The target is the bacterial citrate lyase acyl carrier protein, the small subunit that carries acyl intermediates during citrate cleavage.

Target sequence: MEIVKDAVAGTLESSDALVRIGPSPEPGLHLTLESVVQAQFGEAIEHLARVTLAQLGITQAQIAIDDKGALECVLRARVQAAALRAAGKEPSEWSLPG

Starting nanobody (VHH) sequence: EVQLVESGGGLVQPGGSLRLSCAASGFSIYFYWMSWVRQAPGKGLEWIGRISAGGGLAYNPSLKSLVTISRDNSKNTLYLQMNSLRAEDTATYYCARSEKGGPGDEDIWGQGTTVTVSS

The predicted pose of the binder on its target:
């Protein structure tokens, strides 16, 4: 699945995450993370985001995540929504694996 | 062609102000940590500050009162505003990109712009 435009999902509210995704002119997934729990959970958050993108078949994108303490299920949902929007998919096409 | 180009350097009098620009091409600064770093003649690198992809700012505490980092995502440009300049602020100023927010994680550097503060 190809990322073709910039898109966002989520908010900067407590217990949420704002996820931005856009096309990358460079190969690979270029992910930045800022989290209120960075020291404790930053690696786990990055891993969850990368796995989620891989499960959607996304291999090239720029991603920025600003996490305010989202639960894993919330973070995954925001990454999925932002990715599908950035790929130009309609909400009816959001049949998500896993 | 990922590239950073700094500009706005030059000669300025003590007490003066200067705004440096860093134009990015080949990527969007909105997705990365962006930093300013300087190097005075004959000295090592001195970190000035950074802006996160989400707009969060951090500054070197010894410079915090003198500098302001900002960006314009529509122009893909990072800025460094410097005020109350002193002779010791004479340096080459660099902008840098990173995917990690830690010191030393920069993967792309500009060539620098030189600021000379002279009475």
């Amino acid at each position: 699945m190809e990322i073709v435009k910039d898109a966002v999902a989520g908010t900067l509210e407590s217990s949420d995450a704002l996820v931005r995704i856009g096309p990358s002119p460079e190969p690979g997934l270029h992910l930045t993370l800022e989290s209120v729990v960075q020291a404790q959970f930053g690696e786990a958050i990055e891993h969850l985001a990368r796995v989620t993108l891989a499960q959607l078949g996304i291999t090239q994108a720029q991603i920025a995540i600003d996490d305010k303490g989202a639960l894993e299920c919330v973070l995954r949902a925001r990454v999925q929504a932002a990715a599908l929007r950035a790929a130009g998919k309609e909400p009816s096409e959001w049949s998500l694996p896993g | 062609e990922v590239q950073l180009v700094e500009s706005g350097g030059g000669l300025v009098q003590p007490g003066g102000s200067l705004r440096l620009s860093c134009a990015a091409s080949g990527f969007s600064i909105y997705f990365y940590w962006m930093s300013w770093v300087r190097q005075a003649p004959g000295k090592g690198l001195e970190w000035i500050g950074r802006i996160s992809a989400g707009g969060g700012l951090a500054y070197n505490p010894s410079l915090k009162s003198l500098v302001t980092i900002s960006r314009d995502n529509s122009k893909n440009t990072l800025y460094l505003q410097m005020n109350s300049l002193r002779a010791e602020d004479t340096a080459t100023y660099y902008c840098a990109r990173s995917e990690k927010g830690g010191p030393g994680d920069e993967d792309i550097w500009g060539q620098g712009t030189t600021v000379t503060v002279s009475s």

The site lies mostly on the target's β-strands, which contribute Arg20, Ile21, His30, Thr32, Glu34, Gln62, Ile63, Ala64 and Asp66, among others. Glu26 and Lys68 sit in loops, and Glu46 in a helix. Numbering runs sequentially along each chain and follows no antibody scheme. Nothing here has been assayed: all structures and effects on binding are computed predictions. Each design is compared with its parent, the best design up to that point.

## Design 1: position 52

The replacement is serine 52 to lysine in the binder's CDR2, where the serine hydrogen-bonds to target Glu34. Predicted binding moves downward, and the parent stays. The model cannot place this variant reliably. Lysine could complement the glutamate's charge, but may be too long for this spot.

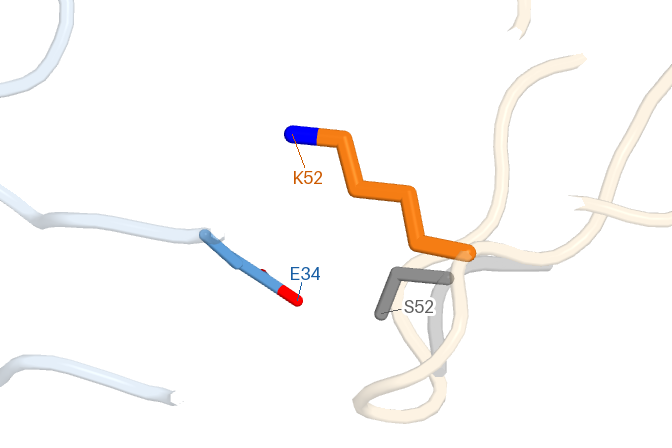
Serine 52 to lysine beside target Glu34, with the old side chain gray, the new one orange and target residues blue. Each close-up shows one of several predicted models, with close polar atoms joined by dashes; some don't hold up in repeat predictions, and the text doesn't count them.

## Design 2: positions 52 and 54

Serine 52 to aspartate is paired with glycine 54 to aspartate. The serine bonds to target Glu34, while the glycine grazes target Arg20 and Asp66. The modelled complex appears far less stable than the parent, and neither replacement is kept. No dependable pose emerges. Repulsion from target Glu34 and Asp66 is plausible, though the two replacements cannot be judged separately.

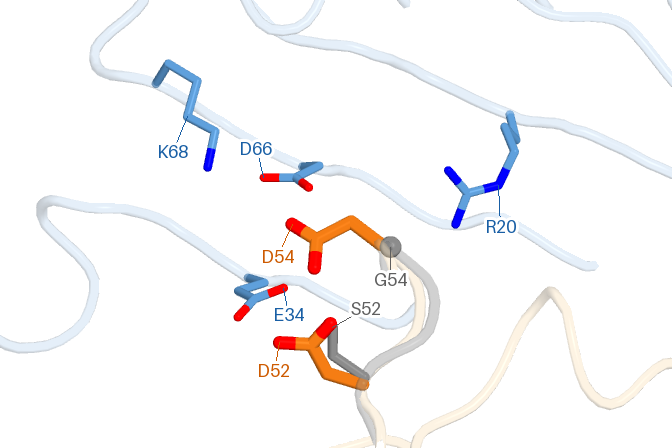
Serine 52 to aspartate and glycine 54 to aspartate, overlaid on the parent's pose near target Arg20, Glu34, Asp66 and Lys68.

## Design 3: position 56

Glycine 56 to arginine changes a CDR2 residue that only brushes target Glu34. The replacement enhances predicted affinity, and this design becomes the parent. Binder Arg56 lies against target Glu34 and forms salt bridges with it and Asp66. Pairing with these acids probably outweighs the nearby positive charge of target Lys68.

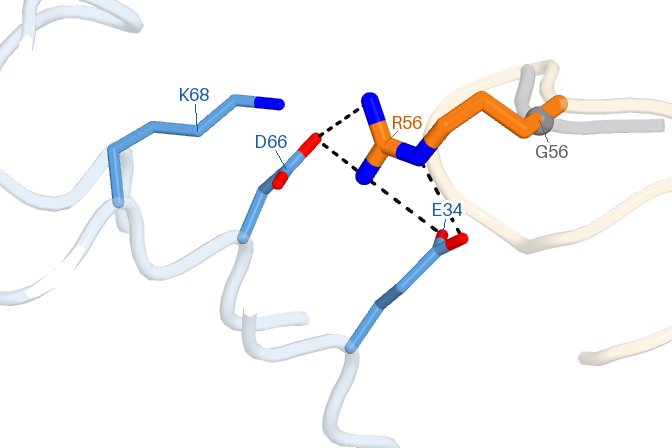
Glycine 56 to arginine, with target Glu34, Asp66 and Lys68.

## Design 4: positions 31 and 56

Phenylalanine 31 to isoleucine comes with arginine 56 to histidine. The CDR1 phenylalanine rests against target Arg20, Ile21, Gly22, Gln62 and Ile63, with a backbone hydrogen bond to Thr32; the arginine pairs with target Glu34 and Asp66. Computed affinity turns out much lower, and both replacements are dropped. The binding geometry is uncertain, and losing the ring, the salt bridges or both could be responsible.

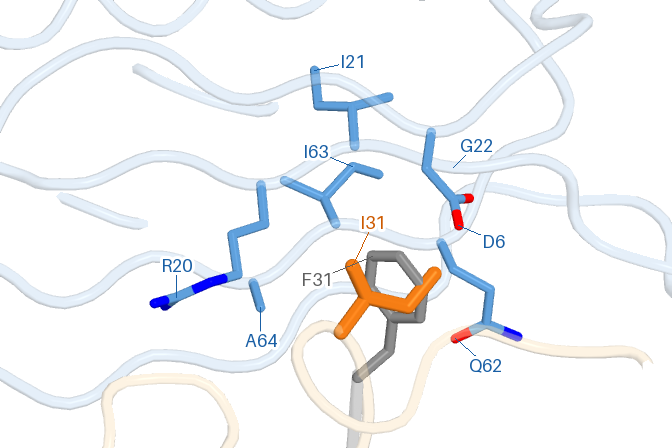
Phenylalanine 31 to isoleucine, with target Arg20, Ile21, Gly22, Gln62 and Ile63.

## Design 5: position 31

Phenylalanine 31 to asparagine changes only the residue covering the target patch around Ile21 and Ile63. Predicted binding falls sharply, so the phenylalanine stays. No trustworthy pose is found. A small polar amide probably cannot replace the ring's broad packing surface.

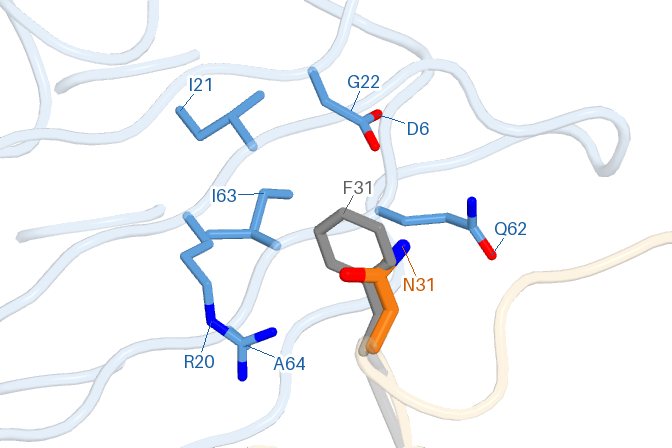
Phenylalanine 31 to asparagine, overlaid on the parent's pose near target Arg20, Ile21, Gln62 and Ile63.

## Design 6: position 30

Tyrosine 30 to serine alters a CDR1 residue whose contact in the parent is a backbone hydrogen bond to target Arg20. The modelled complex appears far more stable, and this design becomes the parent. Binder Ser30 keeps that bond, while binder Ala53 loses its backbone bond to the same arginine. The contacts do not explain the gain, though a smaller side chain may let the loop settle more easily.

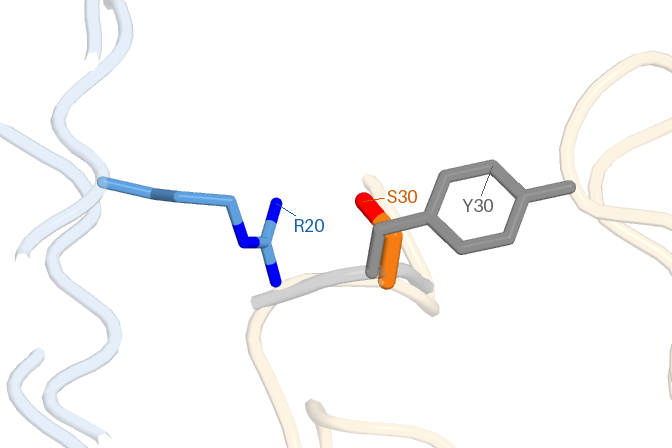
Tyrosine 30 to serine, beside target Arg20.

## Design 7: position 31

Phenylalanine 31 to asparagine is now tried next to binder Ser30. In this parent the phenylalanine contacts target Arg20, Ile21, Gln62, Ile63 and Ala64, and retains its backbone bond to Thr32. The replacement greatly reduces predicted affinity and is discarded. The pose is again unresolved, suggesting that the ring matters with either neighbour at position 30.

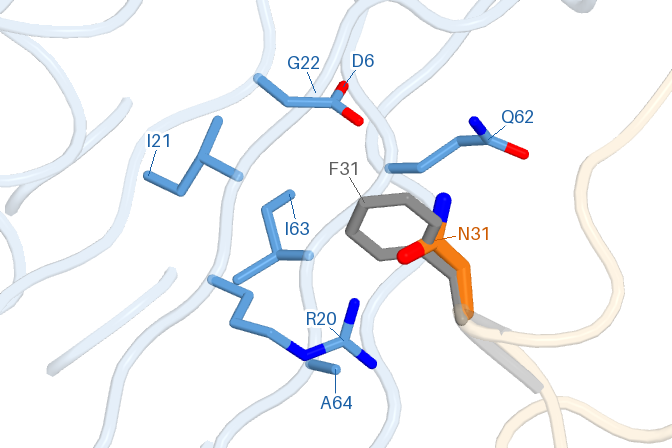
Phenylalanine 31 to asparagine, superimposed on the parent's pose near target Arg20, Ile21, Gln62, Ile63 and Ala64.

## Design 8: positions 32 and 98

Tyrosine 32 to leucine in CDR1 accompanies serine 98 to aspartate in CDR3. The tyrosine leans on target His30, and the serine just reaches target Thr32. Expected affinity turns out far lower, and the parent stands. With no reliable structure, lost aromatic packing and a poorly accommodated charge both remain possible causes.

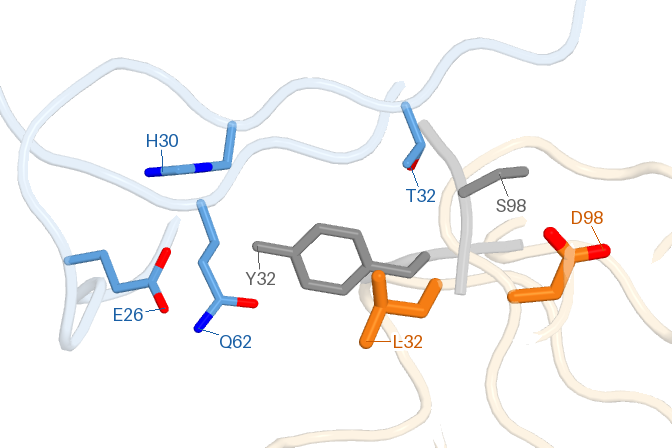
Tyrosine 32 to leucine and serine 98 to aspartate, with target Glu26, His30, Thr32 and Gln62.

## Design 9: position 98

Serine 98 to leucine, made alone, enlarges a residue in marginal contact with target Thr32. Predicted binding drops steeply, and the serine is retained. The model settles on no clear pose. So faint a contact does not account for the loss; a small residue here may support the shape of CDR3.

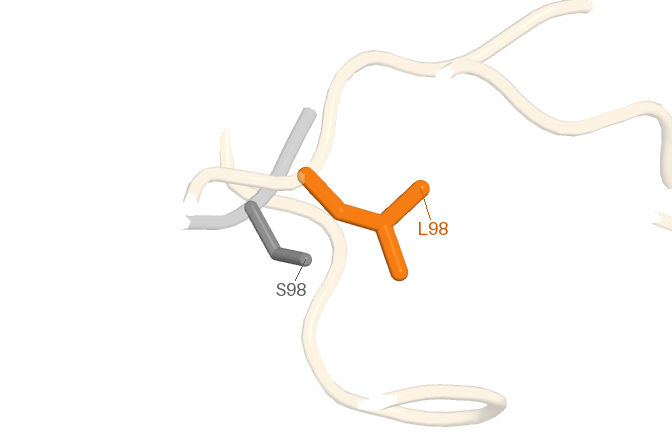
Serine 98 to leucine, with no target residue near enough to draw.

## Design 10: position 53

Alanine 53 to aspartate changes a CDR2 residue that lightly touches target Arg20, Thr32 and Ala64. The computed complex appears much less stable than the parent, which stays. The variant has no convincing placement. Despite the nearby arginine, a carboxylate may be too crowded here, or too close to target Glu34.

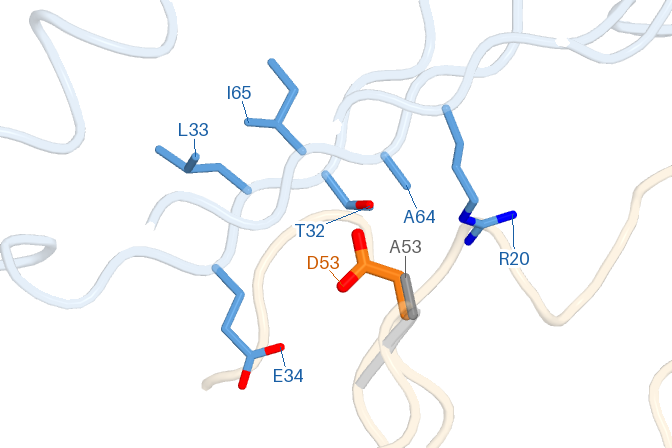
Alanine 53 to aspartate, overlaid on the parent's pose near target Arg20, Thr32, Glu34 and Ala64.

## Design 11: position 99

Glutamate 99 to isoleucine replaces a CDR3 side chain that lies against target His30 and hydrogen-bonds to it. The replacement reduces predicted affinity and is not kept. Binder Ile99 only skims target Leu31 and Thr32. The likely cost is the lost histidine contact, since a hydrocarbon side chain cannot supply the hydrogen bond.

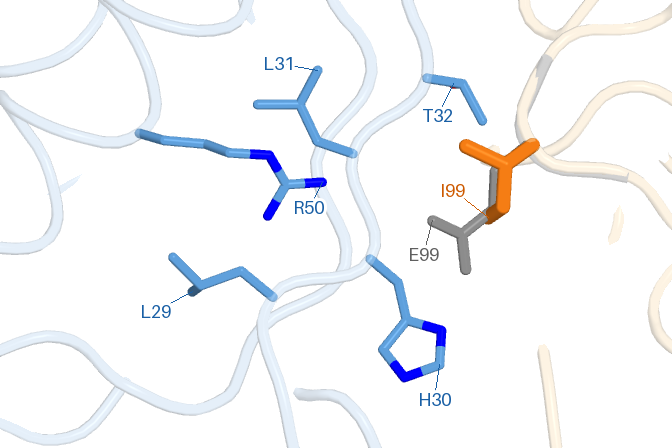
Glutamate 99 to isoleucine, with target His30, Leu31 and Thr32.

## Design 12: positions 33 and 54

Tryptophan 33 to phenylalanine is combined with glycine 54 to serine. The CDR1 tryptophan sits against target Thr32 and Glu34, and the glycine grazes target Glu34 and Asp66. Predicted affinity turns out higher, and both replacements pass into the new parent.

Binder Phe33 keeps the tryptophan's partners, and Ser54 makes backbone and side-chain hydrogen bonds to target Glu34. Binder Ser52 now packs against that glutamate, while Arg56 stops doing so but keeps its salt bridges. The added bonds may help, but neither replacement is tested alone.

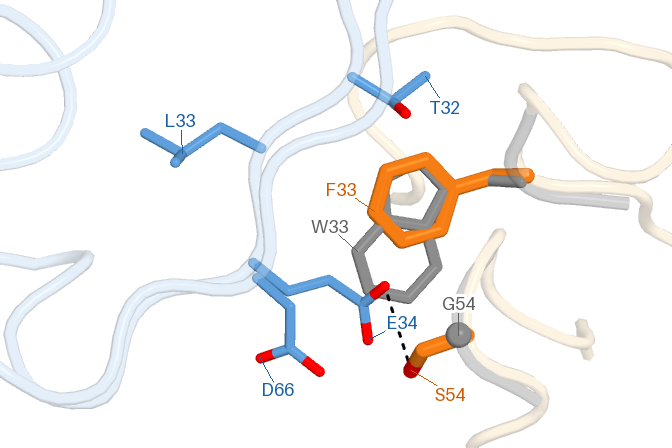
Tryptophan 33 to phenylalanine and glycine 54 to serine, with target Thr32, Leu33, Glu34 and Asp66.

## Design 13: position 30

Serine 30 to tyrosine restores the starting residue where the serine has a backbone hydrogen bond to target Arg20. Modelled binding moves downward, so the serine stays. Binder Tyr30 keeps that bond, rests on target Arg20 and hydrogen-bonds to target Asp6, while binder Ala53 regains its backbone bond to the arginine. These added contacts leave the decline unexplained, but both comparisons at this position favor serine.

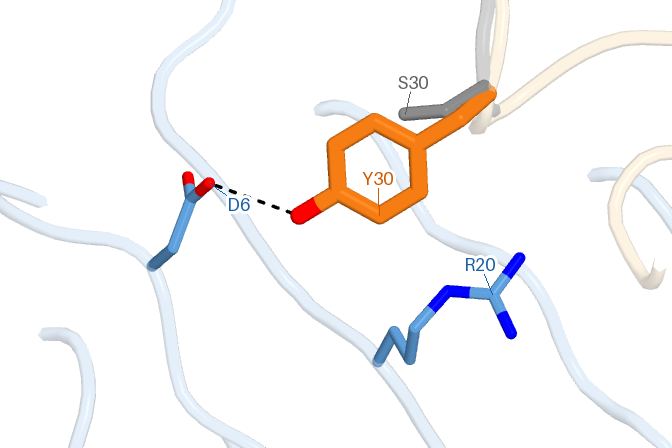
Serine 30 to tyrosine, with target Asp6 and Arg20.

## Design 14: position 32

Tyrosine 32 to lysine replaces a residue that packs against target His30 and Gln62 and hydrogen-bonds to the latter. The predicted complex appears far less stable than the parent, and the tyrosine remains.

Binder Lys32 scarcely reaches target His30, Thr32 and Gln62. Binder Val2 and Ser52 lose their packing against target Glu26 and Glu34 respectively, and binder Ser28 loses its backbone bond to target Gln62. Binder Phe31 adds contact with target Asp6 and Gly22, and binder Arg50 gains a salt bridge to target Glu34. This rearrangement suggests that the tyrosine helps seat the wider interface.

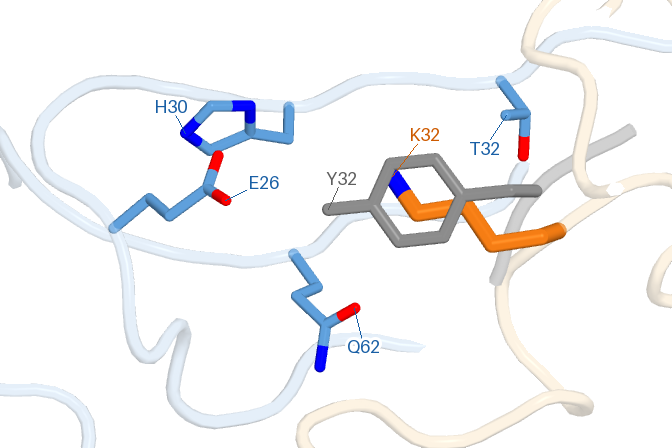
Tyrosine 32 to lysine, with target Glu26, His30, Thr32 and Gln62.

## Design 15: position 31

Phenylalanine 31 to glutamate changes the residue lying across target Arg20, Ile21, Gln62, Ile63 and Ala64. The replacement strongly reduces computed affinity and is set aside. No firm pose results. Any attraction to target Arg20 apparently fails to repay the lost packing and the cost of burying a charge.

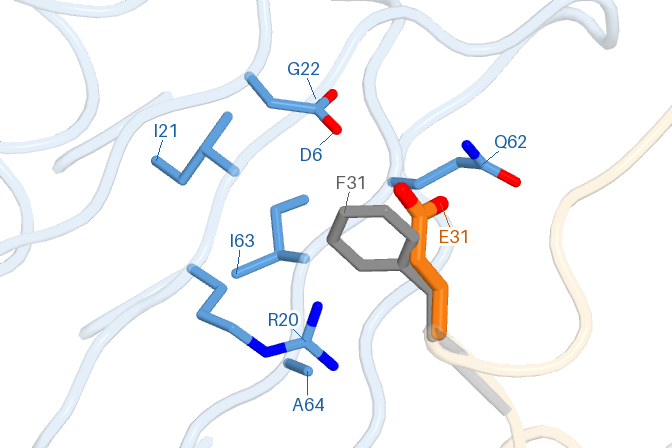
Phenylalanine 31 to glutamate, overlaid on the parent's pose near target Arg20, Ile21, Gln62, Ile63 and Ala64.

## Design 16: position 33

Phenylalanine 33 to glycine removes the side chain that rests on target Thr32 and Glu34. Predicted affinity turns out much lower, and the parent is kept. Binder Gly33 has no persistent target contact, although binder Ala53 gains a backbone bond to target Glu34. Removing the ring probably leaves a gap that either phenylalanine or tryptophan fills.

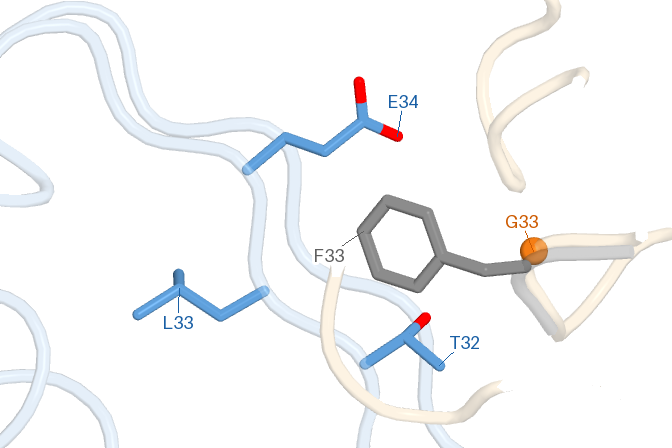
Phenylalanine 33 to glycine, with target Thr32, Leu33 and Glu34.

## The series as a whole

Design 12 ranks highest and is predicted, with a confidently modelled interface, to bind far better than the start. It carries tyrosine 30 to serine, tryptophan 33 to phenylalanine, glycine 54 to serine and glycine 56 to arginine.

Final sequence: EVQLVESGGGLVQPGGSLRLSCAASGFSISFYFMSWVRQAPGKGLEWIGRISASGRLAYNPSLKSLVTISRDNSKNTLYLQMNSLRAEDTATYYCARSEKGGPGDEDIWGQGTTVTVSS

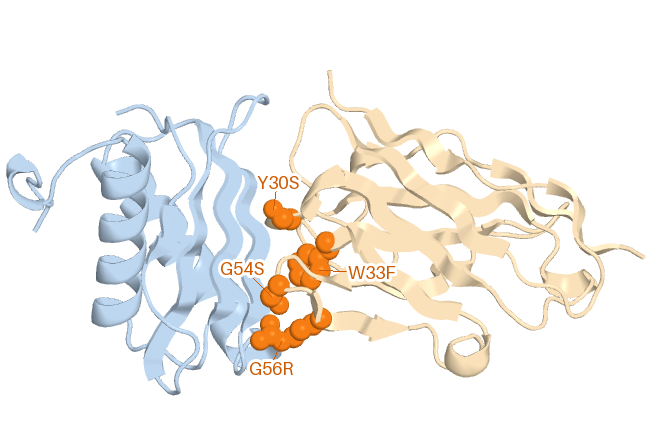
The whole final complex, with the target pale blue, the binder pale orange and side chains that differ from the start as orange spheres.

The predictions favor an aromatic core in the binder's CDR1: Phe31 across the target patch around Ile21 and Ile63, Tyr32 against target His30 and Gln62, and a ring at position 33 over target Thr32 and Glu34. At neighbouring position 30, which bonds through the backbone, they prefer serine to tyrosine.

In CDR2 they favor complementing target Glu34 and Asp66, with a small hydrogen-bond donor at 52 and arginine at 56. Serine at 54 is also favored, though only tested together with Phe33. In CDR3 they favor a small Ser98, and Glu99 bonded to target His30. Binder Arg97 and Lys100 form salt bridges to target Glu26 and Glu46 respectively, but are never varied.

The predictions argue against trading the rings at 31 to 33 for small or charged residues, bringing acids into CDR2 near target Glu34, adding bulk at 52 or 98, and making position 99 hydrophobic.